User: The target is a nucleotidyltransferase from Gammaproteobacteria: MPEQQLSVDVLRKALASLKKAVAKHKDEYVRDAAIRRFEYAYELTYQRLKYCLVQDEGIAQVRRLSRKDLIRLAAEKGLIENAAAWFDYHAARNEAYEHNDETAERIYLIAARFLPDANLLLAELERRNAKPG

The starting minibinder is: MSLEEAYEAFKEKLKELGMSEDEAEKLIDKLVSMGPEEAVKELRKDYPEFSKEEILVVIKYRFILMAALLGISIKPAKEYYKEEYPELYEELFQ

Computed backbone of the complex, before any changes:
Amino acid sequence: MPEQQLSVDVLRKALASLKKAVAKHKDEYVRDAAIRRFEYAYELTYQRLKYCLVQDEGIAQVRRLSRKDLIRLAAEKGLIENAAAWFDYHAARNEAYEHNDETAERIYLIAARFLPDANLLLAELERRNAKPG
Amino acid sequence: MSLEEAYEAFKEKLKELGMSEDEAEKLIDKLVSMGPEEAVKELRKDYPEFSKEEILVVIKYRFILMAALLGISIKPAKEYYKEEYPELYEELFQ
Repeated sequence: MPEQQLSVDVLRKALASLKKAVAKHKDEYVRDAAIRRFEYAYELTYQRLKYCLVQDEGIAQVRRLSRKDLIRLAAEKGLIENAAAWFDYHAARNEAYEHNDETAERIYLIAARFLPDANLLLAELERRNAKPG
Repeated sequence: MSLEEAYEAFKEKLKELGMSEDEAEKLIDKLVSMGPEEAVKELRKDYPEFSKEEILVVIKYRFILMAALLGISIKPAKEYYKEEYPELYEELFQ
């Protein structure tokens, strides 16, 4: 099996973990757990987008891309549907370390919206990895 | 190690083995597009002058770069190799 299957398996587990937190009755502890799980899952999705683009474009070109240009290219390549939504996910991930109640509430809502978009990406990655190793 | 650090280290190692920068970049792109056992076979085919030790060094740099590229910690990545490529694991990490 190629090494990317390990990272896809890790992402699948991370998204399942986020789904469990978002599905629970919300309180401060569940909210904070969802935020932490979102931070982790988002980082995994970003690394997966980068890897897919490296396969198409080569490391030299991809390593020079800004965050926003990487997300735009991923949308152009059909890995994600809406670059603007993913800009919001990236911004929310960066804000997660600033723990005040208003920010935490906003990030929780973004994490819940991220979940279906991340699951679409996971399905695409699993489709690409459905070859014998 | 960051993706930038891993990529530059790999390029510098390949240049020490005699490649131009362009050759090194092309080889890195090739090796990250295939699995580690295929990468060993490709190196043996394309670089018959490389010793077994030199091939394993290249595969070790490939491993570090792949972990950085995939966002996987080194320890879980080594455990994956131990399970999926046990002979290569022993040669690389003993």

How does it sit on the target?

Expert: All structures and binding outcomes here are predictions, with no measurements behind them. I mark the target's residues with "target"; the others are the binder's.

In helix 1, L3 rests on target K50, Y7 lies against target I59 and R63, and E4 and E8 form salt bridges with target R63. Helix 2 brings D29 and V32 to target I59. In helix 4, M66, L69 and L70 gather around target Y51, while R62 pairs with target E3. Loop residue I72 and helix 5's Y80 and Y81 meet the target's N-terminal helix.

User: The first trial makes V32→A and L70→F. V32 touches target I59, and L70 touches target E3, Q4, S7 and Y51. Will the binder engage more strongly?

Expert: No, it is predicted to bind less strongly, so the start remains the baseline. F70 adds target R48, but A32 only grazes target I59, and M66 loses its packing. Either substitution could be responsible.

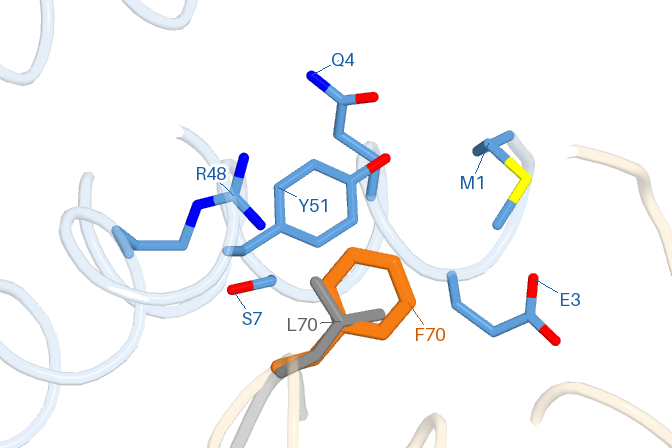
L70→F, old side chain in gray and new in orange, with target residues including E3, R48 and Y51 in blue. Only one of the repeated predictions is pictured each time, with dashes for its possible hydrogen bonds; the text counts only contacts that most of the models share.

User: Where does E4→K, Y7→F, L70→G and G71→I stand against the baseline? E4 and Y7 meet target R63, L70 meets target Y51, and loop residue G71 skims target L44 and Q47.

Expert: Far behind in predicted binding, with no reliable placement. Lysine may repel target R63, and glycine removes the side chain that packed at position 70.

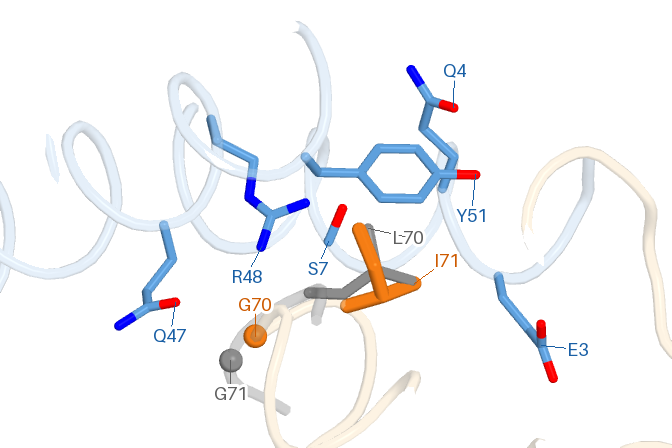
L70→G and G71→I near target E3, Q47 and Y51.

User: Characterise Y7→E, E8→W, V32→A and L70→R. Y7 and V32 touch target I59, E8 pairs with target R63, and L70 lies against target Y51.

Expert: Modelled binding is severely impaired, and no dependable complex emerges. Losing a salt bridge while putting charges at two packing positions probably contributes.

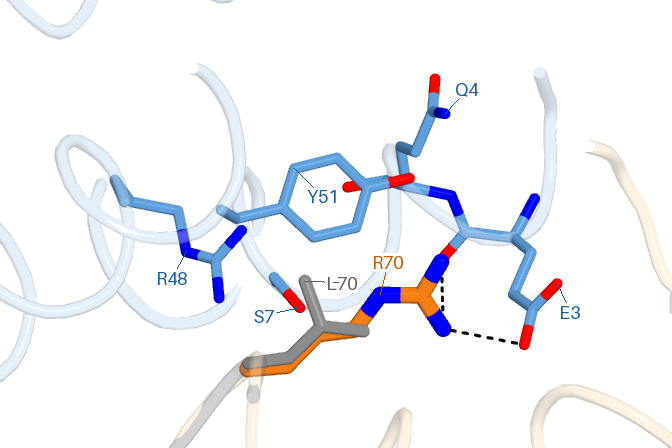
L70→R among target E3, R48 and Y51.

User: Will Y7→H, S33→F, L69→A and L70→F strengthen binding? Y7 meets target I59 and R63, S33 in helix 2 grazes target Q55, and both leucines contact target Y51.

Expert: No, binding is expected to be much weaker, and the pose is uncertain. Alanine may give up L69's hold on target K50, Y51 and V54, though its effect is not isolated.

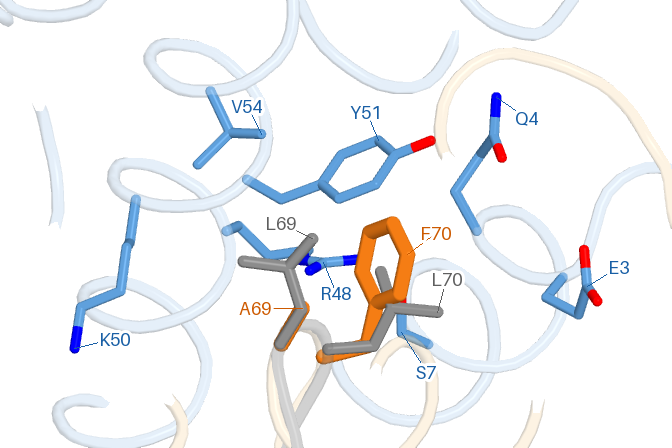
L70→F and L69→A, overlaid on the baseline's pose, with target K50, Y51 and V54.

User: Where does L3→E, S33→N, L70→F and I72→L stand? L3 touches target K50, S33 brushes target Q55, L70 meets target Y51, and I72 covers target L6 and S7.

Expert: Ahead in the predictions, so all four enter the baseline. Binder E3 keeps the packing against target K50 and adds a salt bridge to it. F70 reaches target R48, L72 adds target E3, and N33 makes only light contact. V32's backbone gains a hydrogen bond to target Y51, although R62 loses its salt bridge. Charge pairing and fuller packing plausibly help, but no single substitution can take the credit.

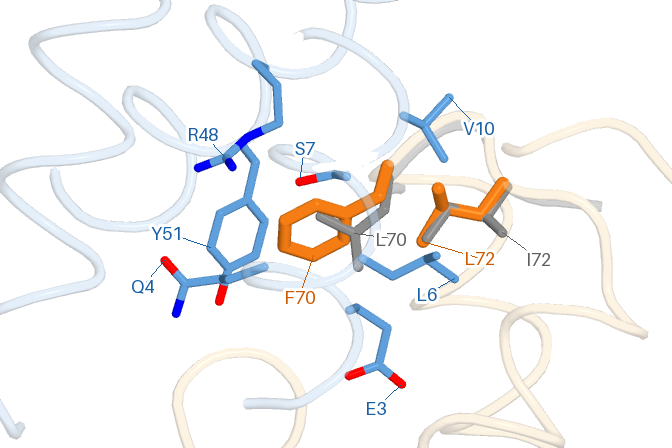
L70→F and I72→L with target E3, L6, S7, R48 and Y51.

User: Characterise D29→M, R62→H, M66→K and G71→S. D29 hydrogen-bonds to target I59's backbone, M66 rests on target M1 and E3, R62 grazes those two, and G71 skims target Q47.

Expert: Predicted binding is greatly impaired, without a trustworthy pose. Methionine is a poor replacement for aspartate's hydrogen bond, and lysine may disturb the packing at position 66.

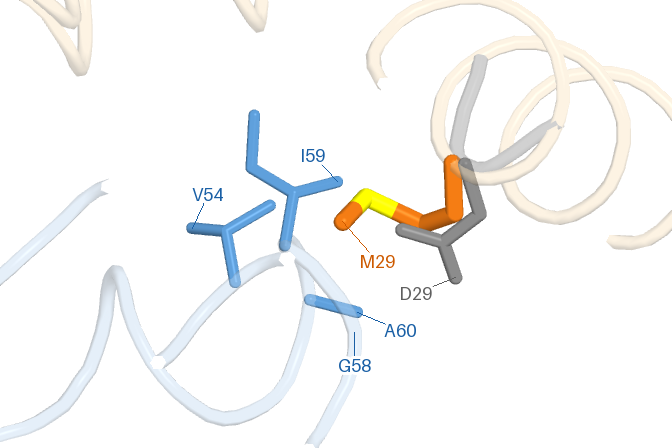
D29→M, overlaid on the baseline's pose, beside target G58, I59 and A60.

User: Y81 touches target P2 and hydrogen-bonds to target E3. Will Y81→F bind more strongly?

Expert: Yes, by prediction, and it is carried forward. F81 keeps only target P2, while M66 regains target Y51 and Y80 trades target P2 for target D9. The hydroxyl's bond appears dispensable, and removing it may let the neighbours settle better.

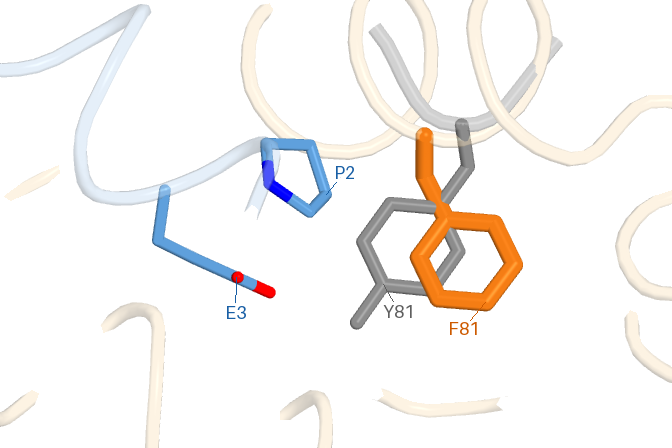
Y81→F beside target P2 and E3.

User: Where does Y61→R with A77→L stand? Y61 in helix 4 has no lasting target contact, and A77 in helix 5 just reaches target L6.

Expert: Ahead in computed binding, and both join the baseline. L77 nestles against target P2, E3 and L6, and R62 recovers its salt bridge. Leucine probably fills space that alanine left open. R61 still has no consistent partner on the target, but an indirect contribution is possible.

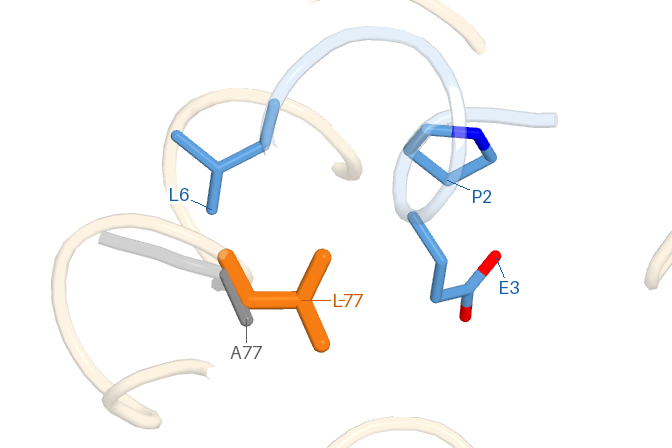
A77→L with target P2, E3 and L6.

User: Characterise F70→L with L77→A. F70 contacts target E3, Q4, S7, R48 and Y51, and L77 contacts target P2, E3 and L6.

Expert: Binding is predicted to suffer greatly. L70 lacks the contact with target Q4, A77 merely brushes target L6, and L72, P76 and Y80 each lose a contact. Together, the larger side chains seem to support the whole patch.

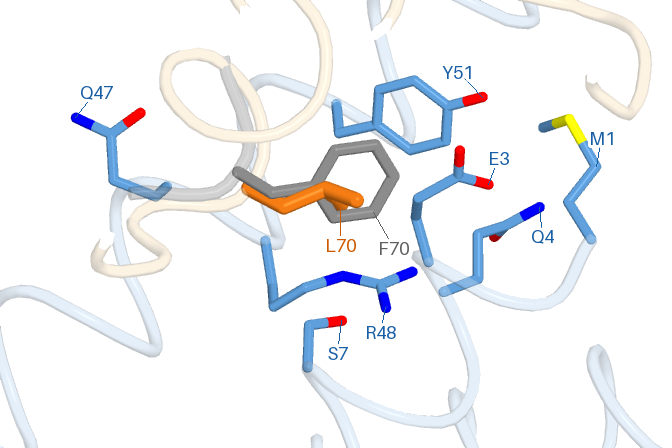
F70→L among target E3, Q4, S7, R48 and Y51.

User: Will D29→A and F70→R tighten binding? D29 holds target G58 and I59, and F70 spans from the target's first helix to its R48 and Y51.

Expert: No, far weaker binding is predicted, with no settled placement. Alanine cannot make D29's hydrogen bond, and arginine may be repelled by target R48.

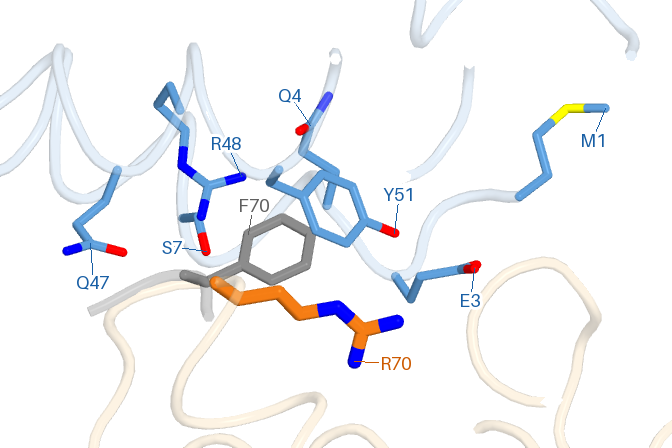
F70→R near target E3, R48 and Y51.

User: R62 forms a salt bridge with target E3. Where does R62→Y stand?

Expert: Far behind the baseline, as modelled. Y62 finds no stable contact, the binder shifts, and V32 loses its hydrogen bond to target Y51. Positive charge seems to suit this spot. However, an earlier trial improved while losing this bridge, so poor accommodation of the ring may also matter.

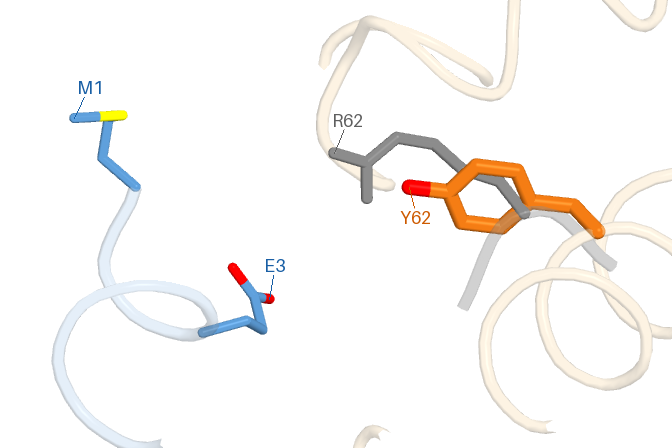
R62→Y beside target M1 and E3.

User: Characterise the binder substitutions E3→K, E8→R, A68→G and E84→M. E3 pairs with target K50 and E8 with target R63. A68 in helix 4 grazes target Q47, and E84 in helix 5 grazes target M1 and P2.

Expert: Computed binding is badly impaired, and the arrangement is unresolved. Two salt bridges become like-charge pairs, a likely cause.

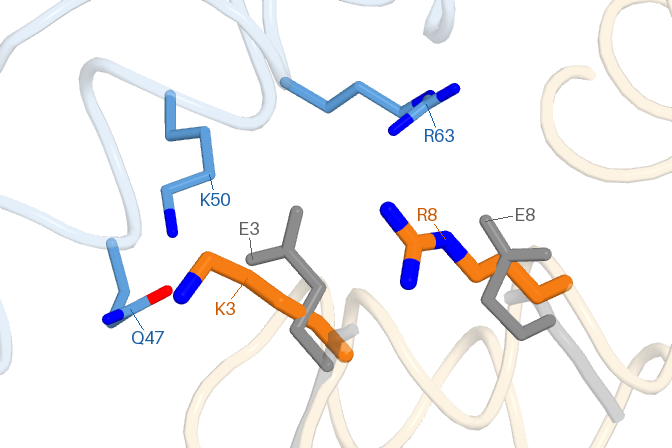
Binder E3→K and E8→R with target Q47, K50 and R63.

User: Will E4→V, D29→E, L69→N and L72→G engage the target more strongly? E4 now only brushes target R63, D29 and L69 meet target I59, and L72 covers target E3, L6 and S7.

Expert: No, much less strongly in the prediction, which gives no reliable pose. Replacing both leucines probably strips away nonpolar packing, and the longer glutamate may misplace the hydrogen bond at position 29.

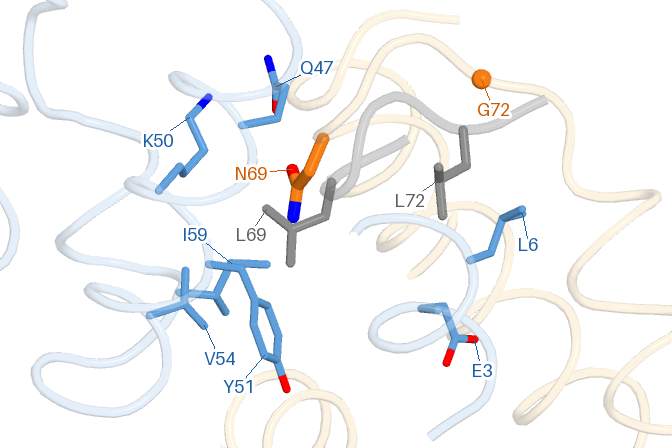
L69→N and L72→G, overlaid on the baseline's pose, with target L6, Y51 and I59.

User: Where does D29→K, G35→D, M66→Y and Y80→F stand? D29 bonds to target I59, loop residue G35 skims target M1, M66 touches target M1, E3 and Y51, and Y80 hydrogen-bonds to target D9.

Expert: Far behind in expected binding, with no convincing complex. Both hydrogen bonds are probably lost, and tyrosine may crowd position 66, but these effects cannot be separated.

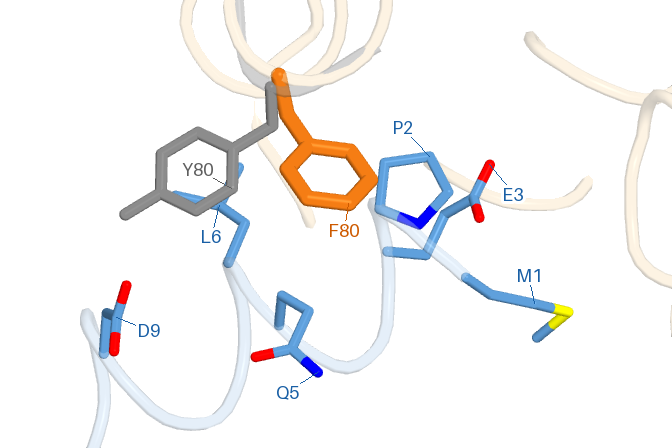
Y80→F, overlaid on the baseline's pose, with target Q5, L6 and D9.

User: Characterise Y7→M, R62→A, L72→K and E84→L. Y7 lies on target I59 and R63, R62 pairs with target E3, L72 covers target L6, and E84 grazes target P2.

Expert: Predicted binding is sharply impaired, leaving no dependable contacts to inspect. Losing an aromatic ring and a salt bridge, and placing a charge by target L6, could each contribute.

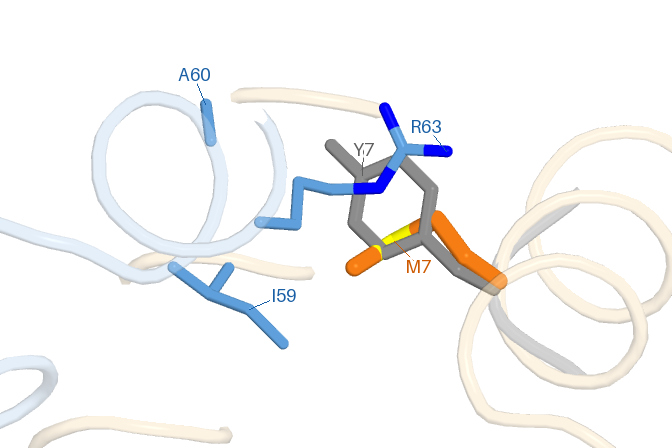
Y7→M, overlaid on the baseline's pose, beside target I59, A60 and R63.

User: F70 touches target E3, Q4, S7, R48 and Y51. Will F70→W bind more strongly?

Expert: No, it is predicted to bind far less strongly. W70 gains target M1 but loses target R48. M66 and L72 lose their contact with target E3, which Y80 picks up. The larger ring probably disrupts its neighbours' fit.

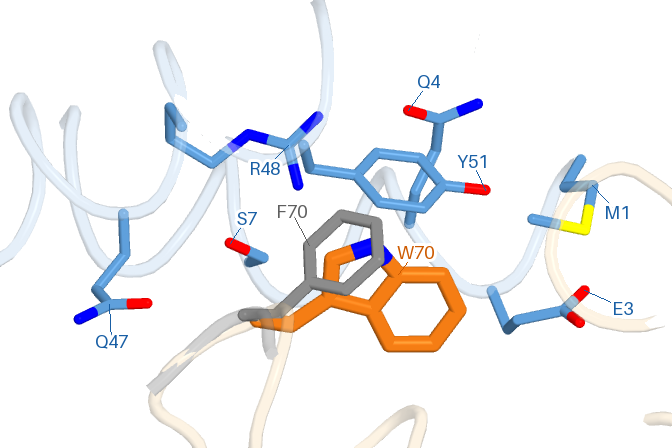
F70→W among target M1, E3, R48 and Y51.

User: Which design is best overall?

Expert: The one carrying L3→E, S33→N, Y61→R, L70→F, I72→L, A77→L and Y81→F. Its interface is confidently modelled, and it is predicted to bind far better than the start.

Its sequence is: MSEEEAYEAFKEKLKELGMSEDEAEKLIDKLVNMGPEEAVKELRKDYPEFSKEEILVVIKRRFILMAALFGLSIKPLKEYFKEEYPELYEELFQ

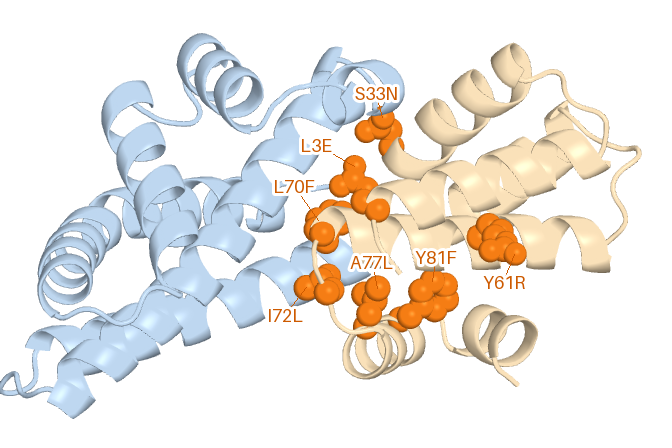
The final complex, with the target pale blue, the binder pale orange and side chains that differ from the start as orange spheres.

User: What does this target want from a binder?

Expert: The predictions favor fitted nonpolar packing across the target's N-terminal helix and its Y51: methionine at 66, phenylalanine at 70 and 81, and leucine at 72 and 77. Y7, V32, L65 and L69 cover a second patch at target I59.

Around these, they favor complementary polar groups: glutamates at 3 and 8 for target K50 and R63, arginine at 62 for target E3, aspartate at 29 for target I59's backbone, and tyrosine at 80 for target D9.

They argue against tryptophan at 70, tyrosine at 62, reversing the paired charges, and shrinking or charging the packing residues. Only positions 62, 70 and 81 have single-substitution trials, so the other preferences are inferred from contacts and grouped changes.